# Substitutions in a minibinder against ribosomal protein uL11

The target is large ribosomal subunit protein uL11 from Actinomycetes.

Target sequence: MAPAPKKKSRELTLELEAGNAAMVDIGKMLGPTGVNTRQLKLDYDAATAAQRGEIVPVVVTVFEDRSFALRYKTPPTAYLIRKVLGLASGSPRPGSQVVAKMSRAQLREVAERKLPDLNTDDVDAAMRQIAGTARSMGVLIEDE

Starting binder: SREEALRRVRDIERQLLSLERRFYPLYRGGEYAKIGAAFHDEIDEGMEEIYDLAGNPDPEIQRRLNYYRRRFEATFETYDEVQRQ

Predicted structure:
């Protein structure tokens, strides 16, 4: 008799610091579910250790037996843009409209990094999405 | 046992008070460069212990854990704000 699939109780996405997720962030969203949050942090930190310095979102599926499954995503687009450009987190400052310029090579790099999370294999379409996000952050796209 | 759980709750309180006595003077004094990753680790350790005890049905233990949890959370929010500076 084949085992029945586990029933989902809840599913959510957490944006956590790779290699050192904060228990406060995990507990706020998952504490009420009864999952083993210590084990979740251990699993997440081990899986993302090579990506320290990045935010790696994780889709957490919680099952009715209080077990969990993790599916790791790519970092958020705005984070990747700031990282490739060297922008400090905590910007923008009031009164600043344009904060940086982004080359097309940098745009492609971010687009290729995000491609696994996008509903397309078209790098040019991905680059247009990334460019839109960059412009909303005050970033000008150069013709490179 | 209840006695062991109460001892662990007292340990959590000591961890929290020690953390607050070192963290908040640095924050109030604007000494942000001294607010380093060790504070992140201490908060995680306290929160791990709190969650290990969260299944205990004793109402007094739950009340104390909730109180300490909120104070750890507040300290982390301030820590996180400092790191974004």

Nothing here is measured experimentally; the structures and the effects on binding are all computational predictions.

## The helix faces around target Ala22, Met23 and Val24

Ile43Asn, in helix 2 of the starting binder, is predicted to be an affinity-reducing change. Ile43 only grazes target Val24, yet with asparagine there the binder has no reliable placement on the target. So light a contact hardly explains the result, and one possibility is that isoleucine supports the binder's own hydrophobic packing. The starting design remains the current lead.

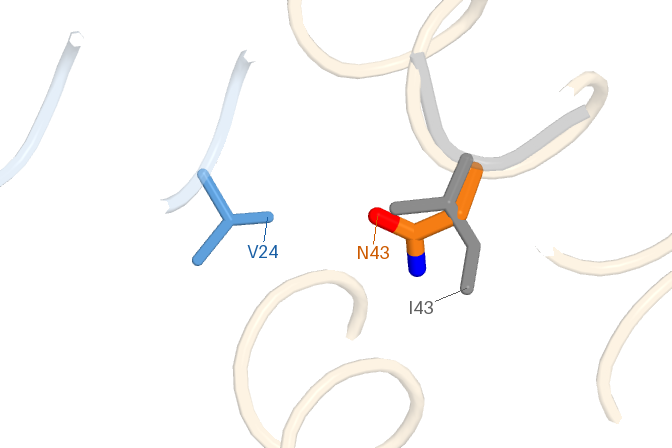
Ile43Asn overlaid on the earlier pose beside target Val24, with the old side chain in gray, the new one in orange and target residues in blue. In every panel, a dashed line is a polar contact in that particular model; only those that persist from model to model count as bonds in the text.

Glu73Phe in helix 3 is expected to lower affinity for the target. Glu73 rests against target Val24, presumably through the nonpolar stem of its side chain. Phenylalanine might seem a natural partner for valine, but the variant settles into no clear binding mode. The site may suit a flexible chain with a water-facing tip better than a rigid ring.

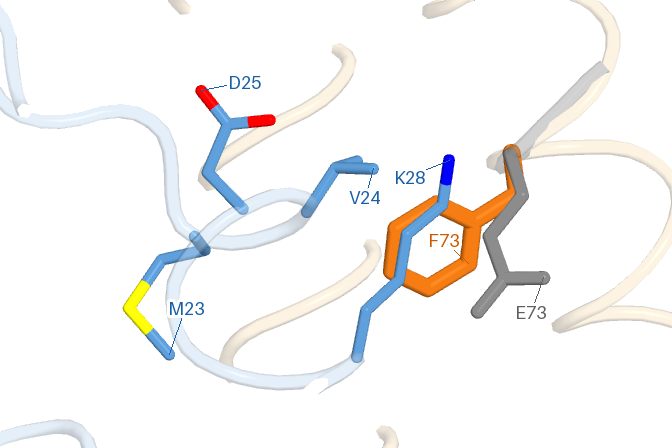
Glu73Phe overlaid on the earlier pose, with target Met23, Val24, Asp25 and Lys28.

When His40Ile is introduced into the current lead, predicted binding declines. His40, on helix 2, lies against target Ala22, while the isoleucine variant cannot be placed with any certainty. Ala22 belongs to a loop, and loops often expose polar backbone groups, so a purely hydrocarbon side chain may be a poor neighbor.

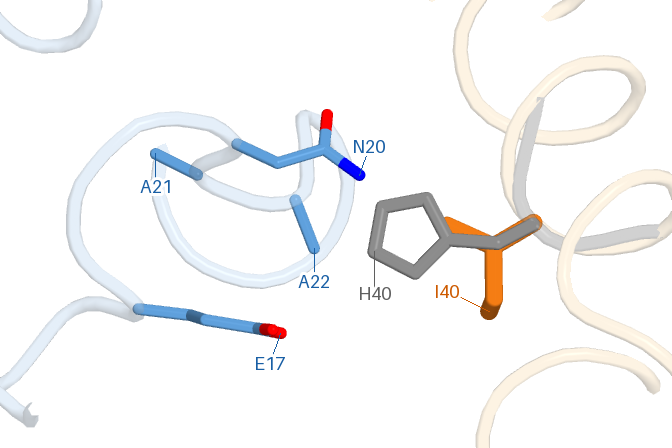
His40Ile overlaid on the earlier pose, near target Asn20, Ala21 and Ala22.

Together, His40Gln, Asp41His, Glu48Trp and Glu73Met are predicted to render the binder less potent at binding the target. In the lead, His40 meets target Ala22, Asp41 brushes Asn20, Glu48 on helix 2 leans on Met23, and Glu73 covers Val24. The variant's arrangement is too uncertain to show what replaces these contacts, and no single substitution can be blamed.

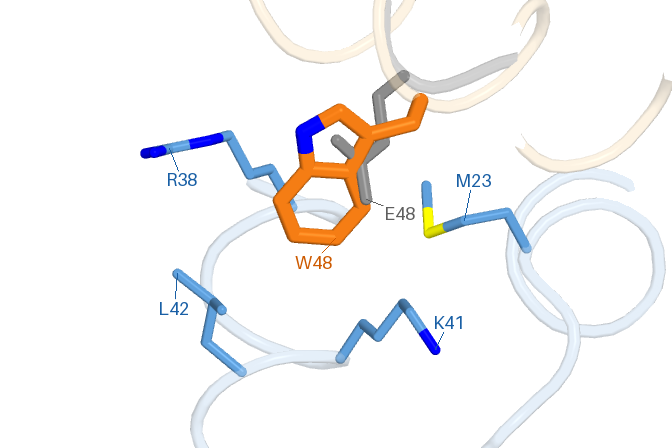
Glu48Trp with target Met23, Arg38, Lys41 and Leu42.

The variant carrying Asp41Asn, Asp44Leu, Asp52Val and Glu73Asn is computed to be affinity-reducing. Binder Asp41 and Asp52 only skim target Asn20 and Arg38, respectively, and Glu73 touches Val24. Asp44, in the middle of helix 2, does much more: it sits against target Met23, hydrogen-bonds to its backbone and forms a salt bridge with Lys41. Leucine can make neither polar interaction, which makes it a reasonable suspect, although the variant yields no dependable complex to inspect.

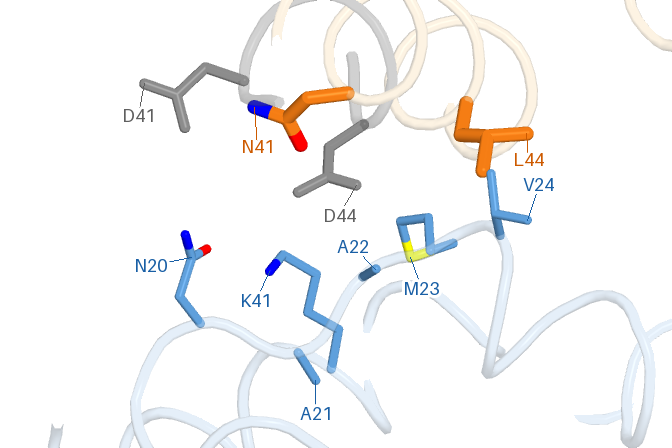
Asp44Leu and Asp41Asn overlaid on the earlier pose, with target Asn20, Met23 and Lys41.

Combining Asp44Trp, Met47Leu, Tyr51Leu and Glu73Tyr is expected to lower affinity. This removes the Asp44 carboxylate and reshapes the surrounding surface, where binder Met47 and Glu73 touch target Val24 and binder Tyr51 lies across Met23 and Gly27. No well-defined pose results. Added hydrophobic bulk does not appear to make up for the original fit, and the starting design is still the lead.

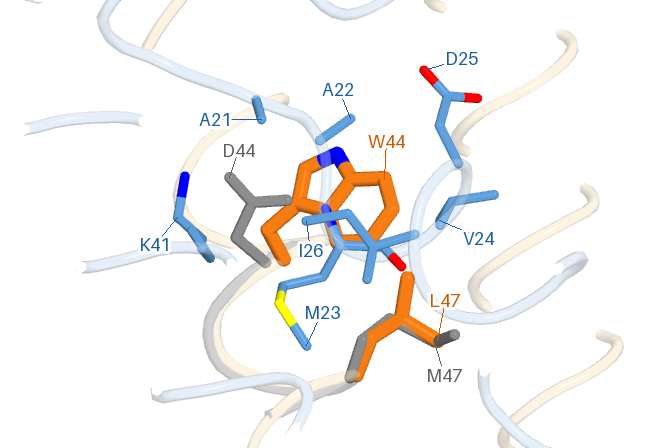
Asp44Trp and Met47Leu overlaid on the earlier pose, with target Met23, Val24 and Lys41.

## Helix 2 opposite target Gly27, Arg38 and Lys41

When Glu48Ala and Glu49Asp are introduced into helix 2, predicted binding improves greatly. Glu48 lay against target Met23, and Glu49 had no lasting partner. Now Ala48 sits against target Arg38, and Asp49 forms a salt bridge with that same arginine. The neighbors adjust too: binder Glu45 also pairs with Arg38, Asp44 presses against target Lys41, and Tyr51 hydrogen-bonds to the backbone of target Gly27. In exchange, Tyr51 leaves Met23, and binder Glu77 loses its salt bridge to target Lys28.

A plausible reading is that the small alanine makes room for Arg38 to lie along the helix among acidic side chains. The two substitutions arrive together, so their shares cannot be separated. Both are carried forward in the new lead.

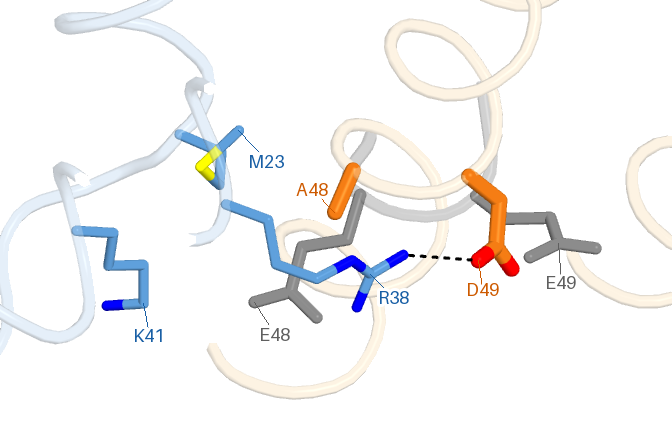
Glu48Ala and Glu49Asp with target Met23, Arg38 and Lys41.

His40Leu with Asp52Trp is predicted to make the binder far less potent at binding. In the current lead, Asp52 on helix 2 has a salt bridge to target Arg38, and His40 still touches Ala22. The variant has no trustworthy bound position. Losing a charge partner for the arginine and placing a hydrocarbon beside the target loop could both contribute.

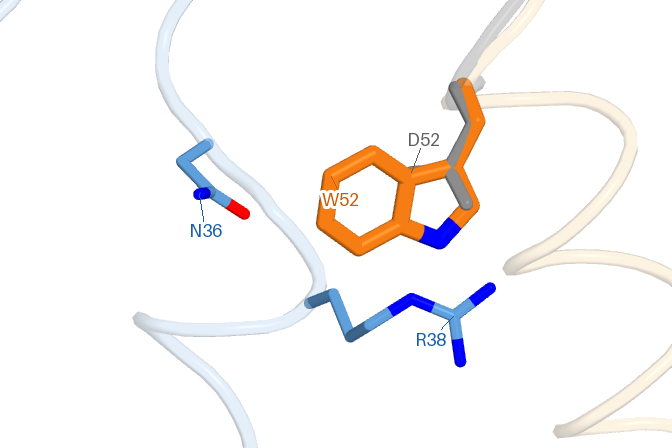
Asp52Trp overlaid on the earlier pose, with target Asn36 and Arg38.

In the modelled complex, Tyr51Met is an affinity-reducing change. Tyr51 lies over target Gly27 and Gly31 and hydrogen-bonds to the Gly27 backbone. Glycines leave a flat, exposed stretch of helix, which probably suits a ring bearing a hydroxyl. With methionine the binder shifts, and residue 51 instead meets target Pro57, Pro75, Pro76 and Tyr79. Binder Asp44 also loses its packing against target Lys41, as does Met47 against Met23. The lead keeps its tyrosine.

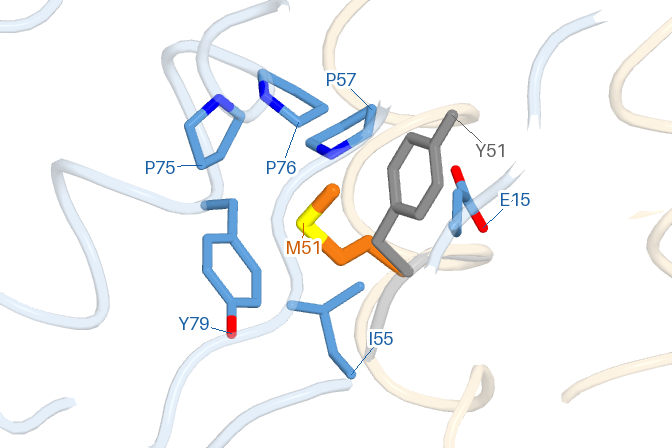
Tyr51Met with the old binder overlaid on the new pose, near target Pro57, Pro75, Pro76 and Tyr79.

Asp44Phe is expected to lower affinity sharply. Here position 44 changes alone, so the effect can be assigned to it. A phenyl ring can neither hydrogen-bond to the target's Met23 backbone nor form a salt bridge with Lys41, and no convincing complex emerges. Those polar interactions seem to matter more than any extra surface the ring could bury.

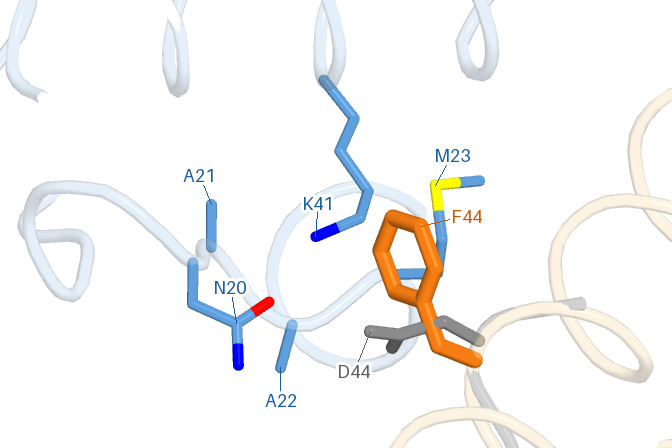
Asp44Phe overlaid on the earlier pose, with target Ala22, Met23 and Lys41.

## From target Glu17 and Asp25 to Arg38 and the Asn20 loop

When Asp80Arg is introduced into helix 3, computed binding improves. Asp80 has no persistent contact with the target, whereas arginine reaches target Glu17 and Asp25 and forms salt bridges with them. The gain may come from these pairings, from removing a negative charge near an acidic patch, or from both. This variant becomes the current lead.

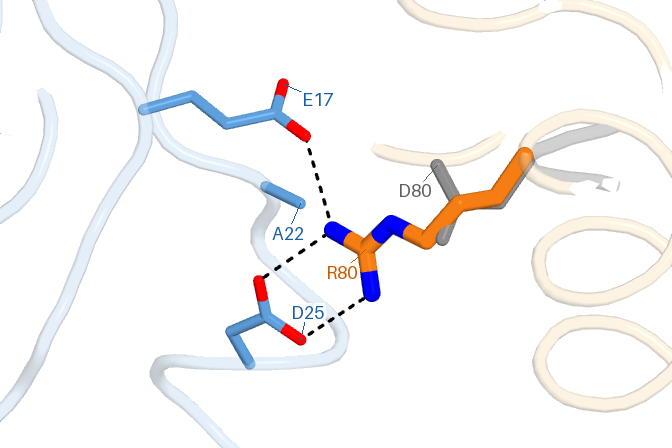
Asp80Arg with target Glu17, Ala22 and Asp25.

Ala48Asp is predicted to leave the binder much less potent at binding the target. Locally it looks attractive, since aspartate keeps alanine's contact with target Arg38 and adds a salt bridge. However, binder Glu45 and Asp49 lose their own bridges to that arginine, and Met47 leaves target Met23, although Tyr51 regains it. The new carboxylate may draw Arg38 out of a more favorable arrangement, so a new salt bridge has to be weighed against what it displaces.

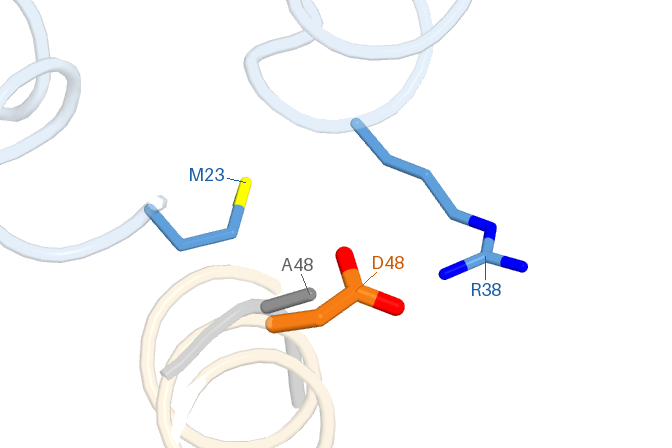
Ala48Asp with target Met23 and Arg38.

The combination of Gly30Asn, Ala37Gln, His40Lys and Arg80Asn is predicted to be affinity-enhancing. On helix 2, Gln37 hydrogen-bonds to target Asn20, where alanine had no regular partner. Lys40 keeps histidine's contact with target Ala22, lies against Asn20 and hydrogen-bonds to it, and also bonds to the backbone of Asn20 and Ala21. Binder Ala48 picks up a contact with target Met23. Residue 30, in a binder loop, makes no consistent contact before or after.

There are apparent costs: Lys40 comes close to the like charge of target Lys41, and Asn80 gives up the bridges to Glu17 and Asp25. The hydrogen bonds to the loop plausibly outweigh these, though no substitution is isolated. All four pass into the new lead.

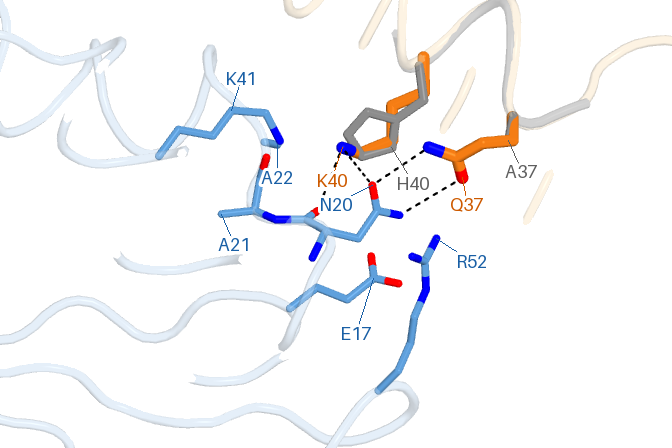
His40Lys and Ala37Gln with target Asn20, Ala21, Ala22 and Lys41.

## The surface between target Met23, Lys41 and Arg38

Asp44Ser in the binder is expected to lower affinity by a wide margin. Serine is small and can hydrogen-bond, but it is shorter than aspartate and uncharged, and the variant finds no clear seat on the target. Bulk alone therefore cannot explain the losses at this position. The site appears to need a carboxylate that can link the target's Met23 backbone to Lys41.

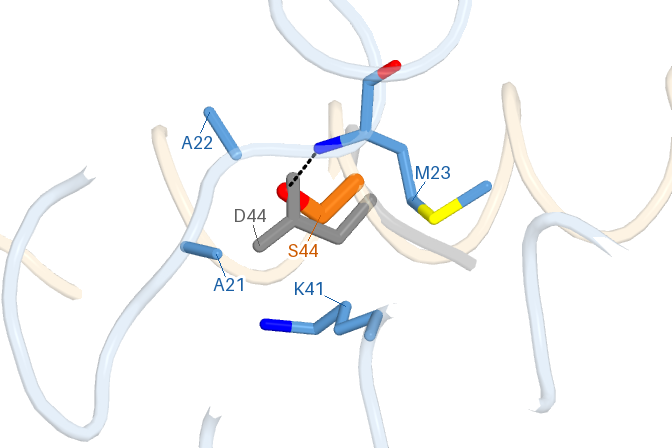
Asp44Ser with target Ala21, Ala22, Met23 and Lys41.

When Asp44Ile and Glu73Asp enter the current lead, predicted binding declines steeply. Isoleucine removes the polar group that engages target Met23 and Lys41, while aspartate shortens the side chain that reaches Val24. The bound geometry becomes uncertain. The single substitutions at position 44 suggest that losing Asp44 could be enough, so this says little about Asp73.

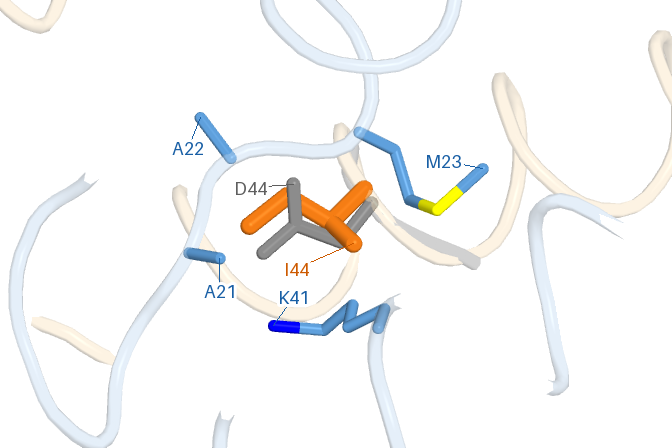
Asp44Ile overlaid on the earlier pose, with target Ala22, Met23 and Lys41.

Asp52Arg is predicted to render the binder less potent at binding than the current lead. Asp52 forms a salt bridge with target Arg38, and its replacement finds no stable partner. Reversing the charge removes an attraction and may add repulsion, which fits a preference for acidic side chains around this part of the target.

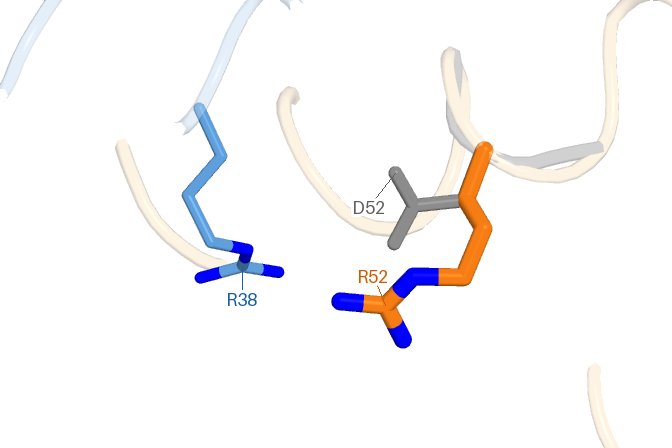
Asp52Arg with the old binder overlaid on the new pose, beside target Arg38.

For the binder in complex with the target, Gln37Trp with Ala48Tyr is computed to be strongly affinity-reducing. Trp37 loses glutamine's hydrogen bond to target Asn20 and gains nothing lasting. Tyr48 touches target Met23 and Arg38 just as alanine does, but other contacts give way: binder Lys40 loses its bond to the Ala21 backbone, Asp44 its packing against Lys41, and Asp49 its bridge to Arg38. Tyrosine may be wedging the surfaces apart, though either substitution could be responsible. Neither is kept.

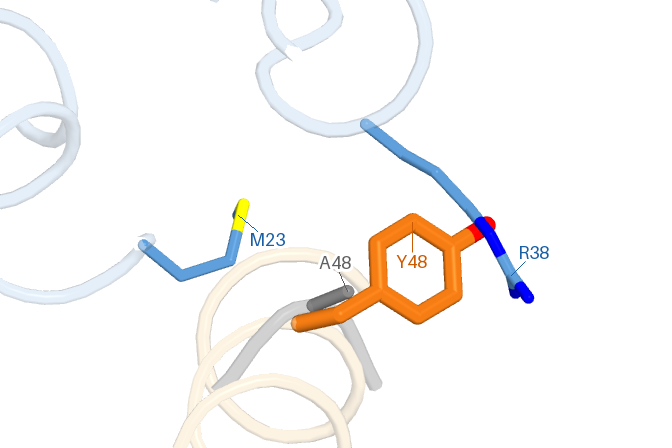
Ala48Tyr with target Met23 and Arg38.

## The whole interface

The best design overall carries Gly30Asn, Ala37Gln, His40Lys, Glu48Ala, Glu49Asp and Asp80Asn relative to the start. It is predicted to bind far better than the starting binder, and its interface is modelled with confidence.

Best design: SREEALRRVRDIERQLLSLERRFYPLYRGNEYAKIGQAFKDEIDEGMADIYDLAGNPDPEIQRRLNYYRRRFEATFETYNEVQRQ

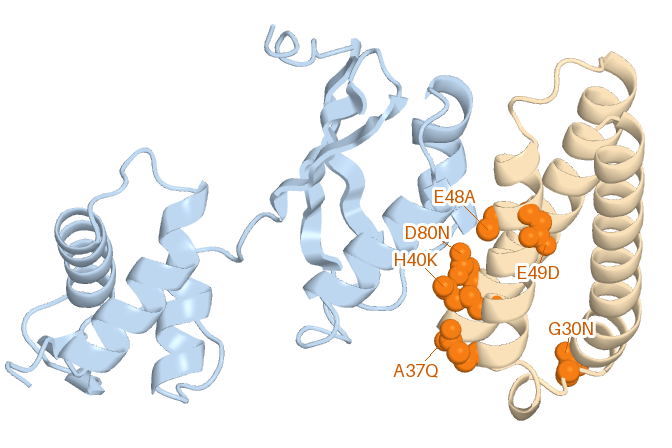
The whole final complex, with the target in pale blue, the binder in pale orange and the side chains that differ from the start as orange spheres.

The predictions favor an interface carried mainly by binder helix 2, with Asp44 as its best-supported requirement. This aspartate joins the target's Met23 backbone to Lys41, and every variant that replaces it fares worse. Around target Arg38, they favor acidic side chains at binder positions 45, 49 and 52, with a small, neutral alanine at 48.

Beside the target's Asn20 loop, the favored residues are Gln37 and Lys40, both long hydrogen-bond donors, although the evidence for them comes from a combined change. Binder Tyr51 supplies a ring and a hydroxyl for the surface at target Gly27 and Gly31. Binder Met47, Glu73 and Phe76 cover the nonpolar patch from target Ala22 to Val24, with Phe76 untested by substitution. At position 80, arginine is favored over aspartate, but the best design manages without its salt bridges.

The predictions argue against removing the carboxylate at 44, putting an acid or probably a bulky ring at 48, and reversing the charge at 52. They also disfavor aliphatic residues at 40, asparagine at 43, methionine at 51 and phenylalanine at 73. On this face of uL11, they favor well-placed charges and hydrogen bonds over added hydrophobic bulk.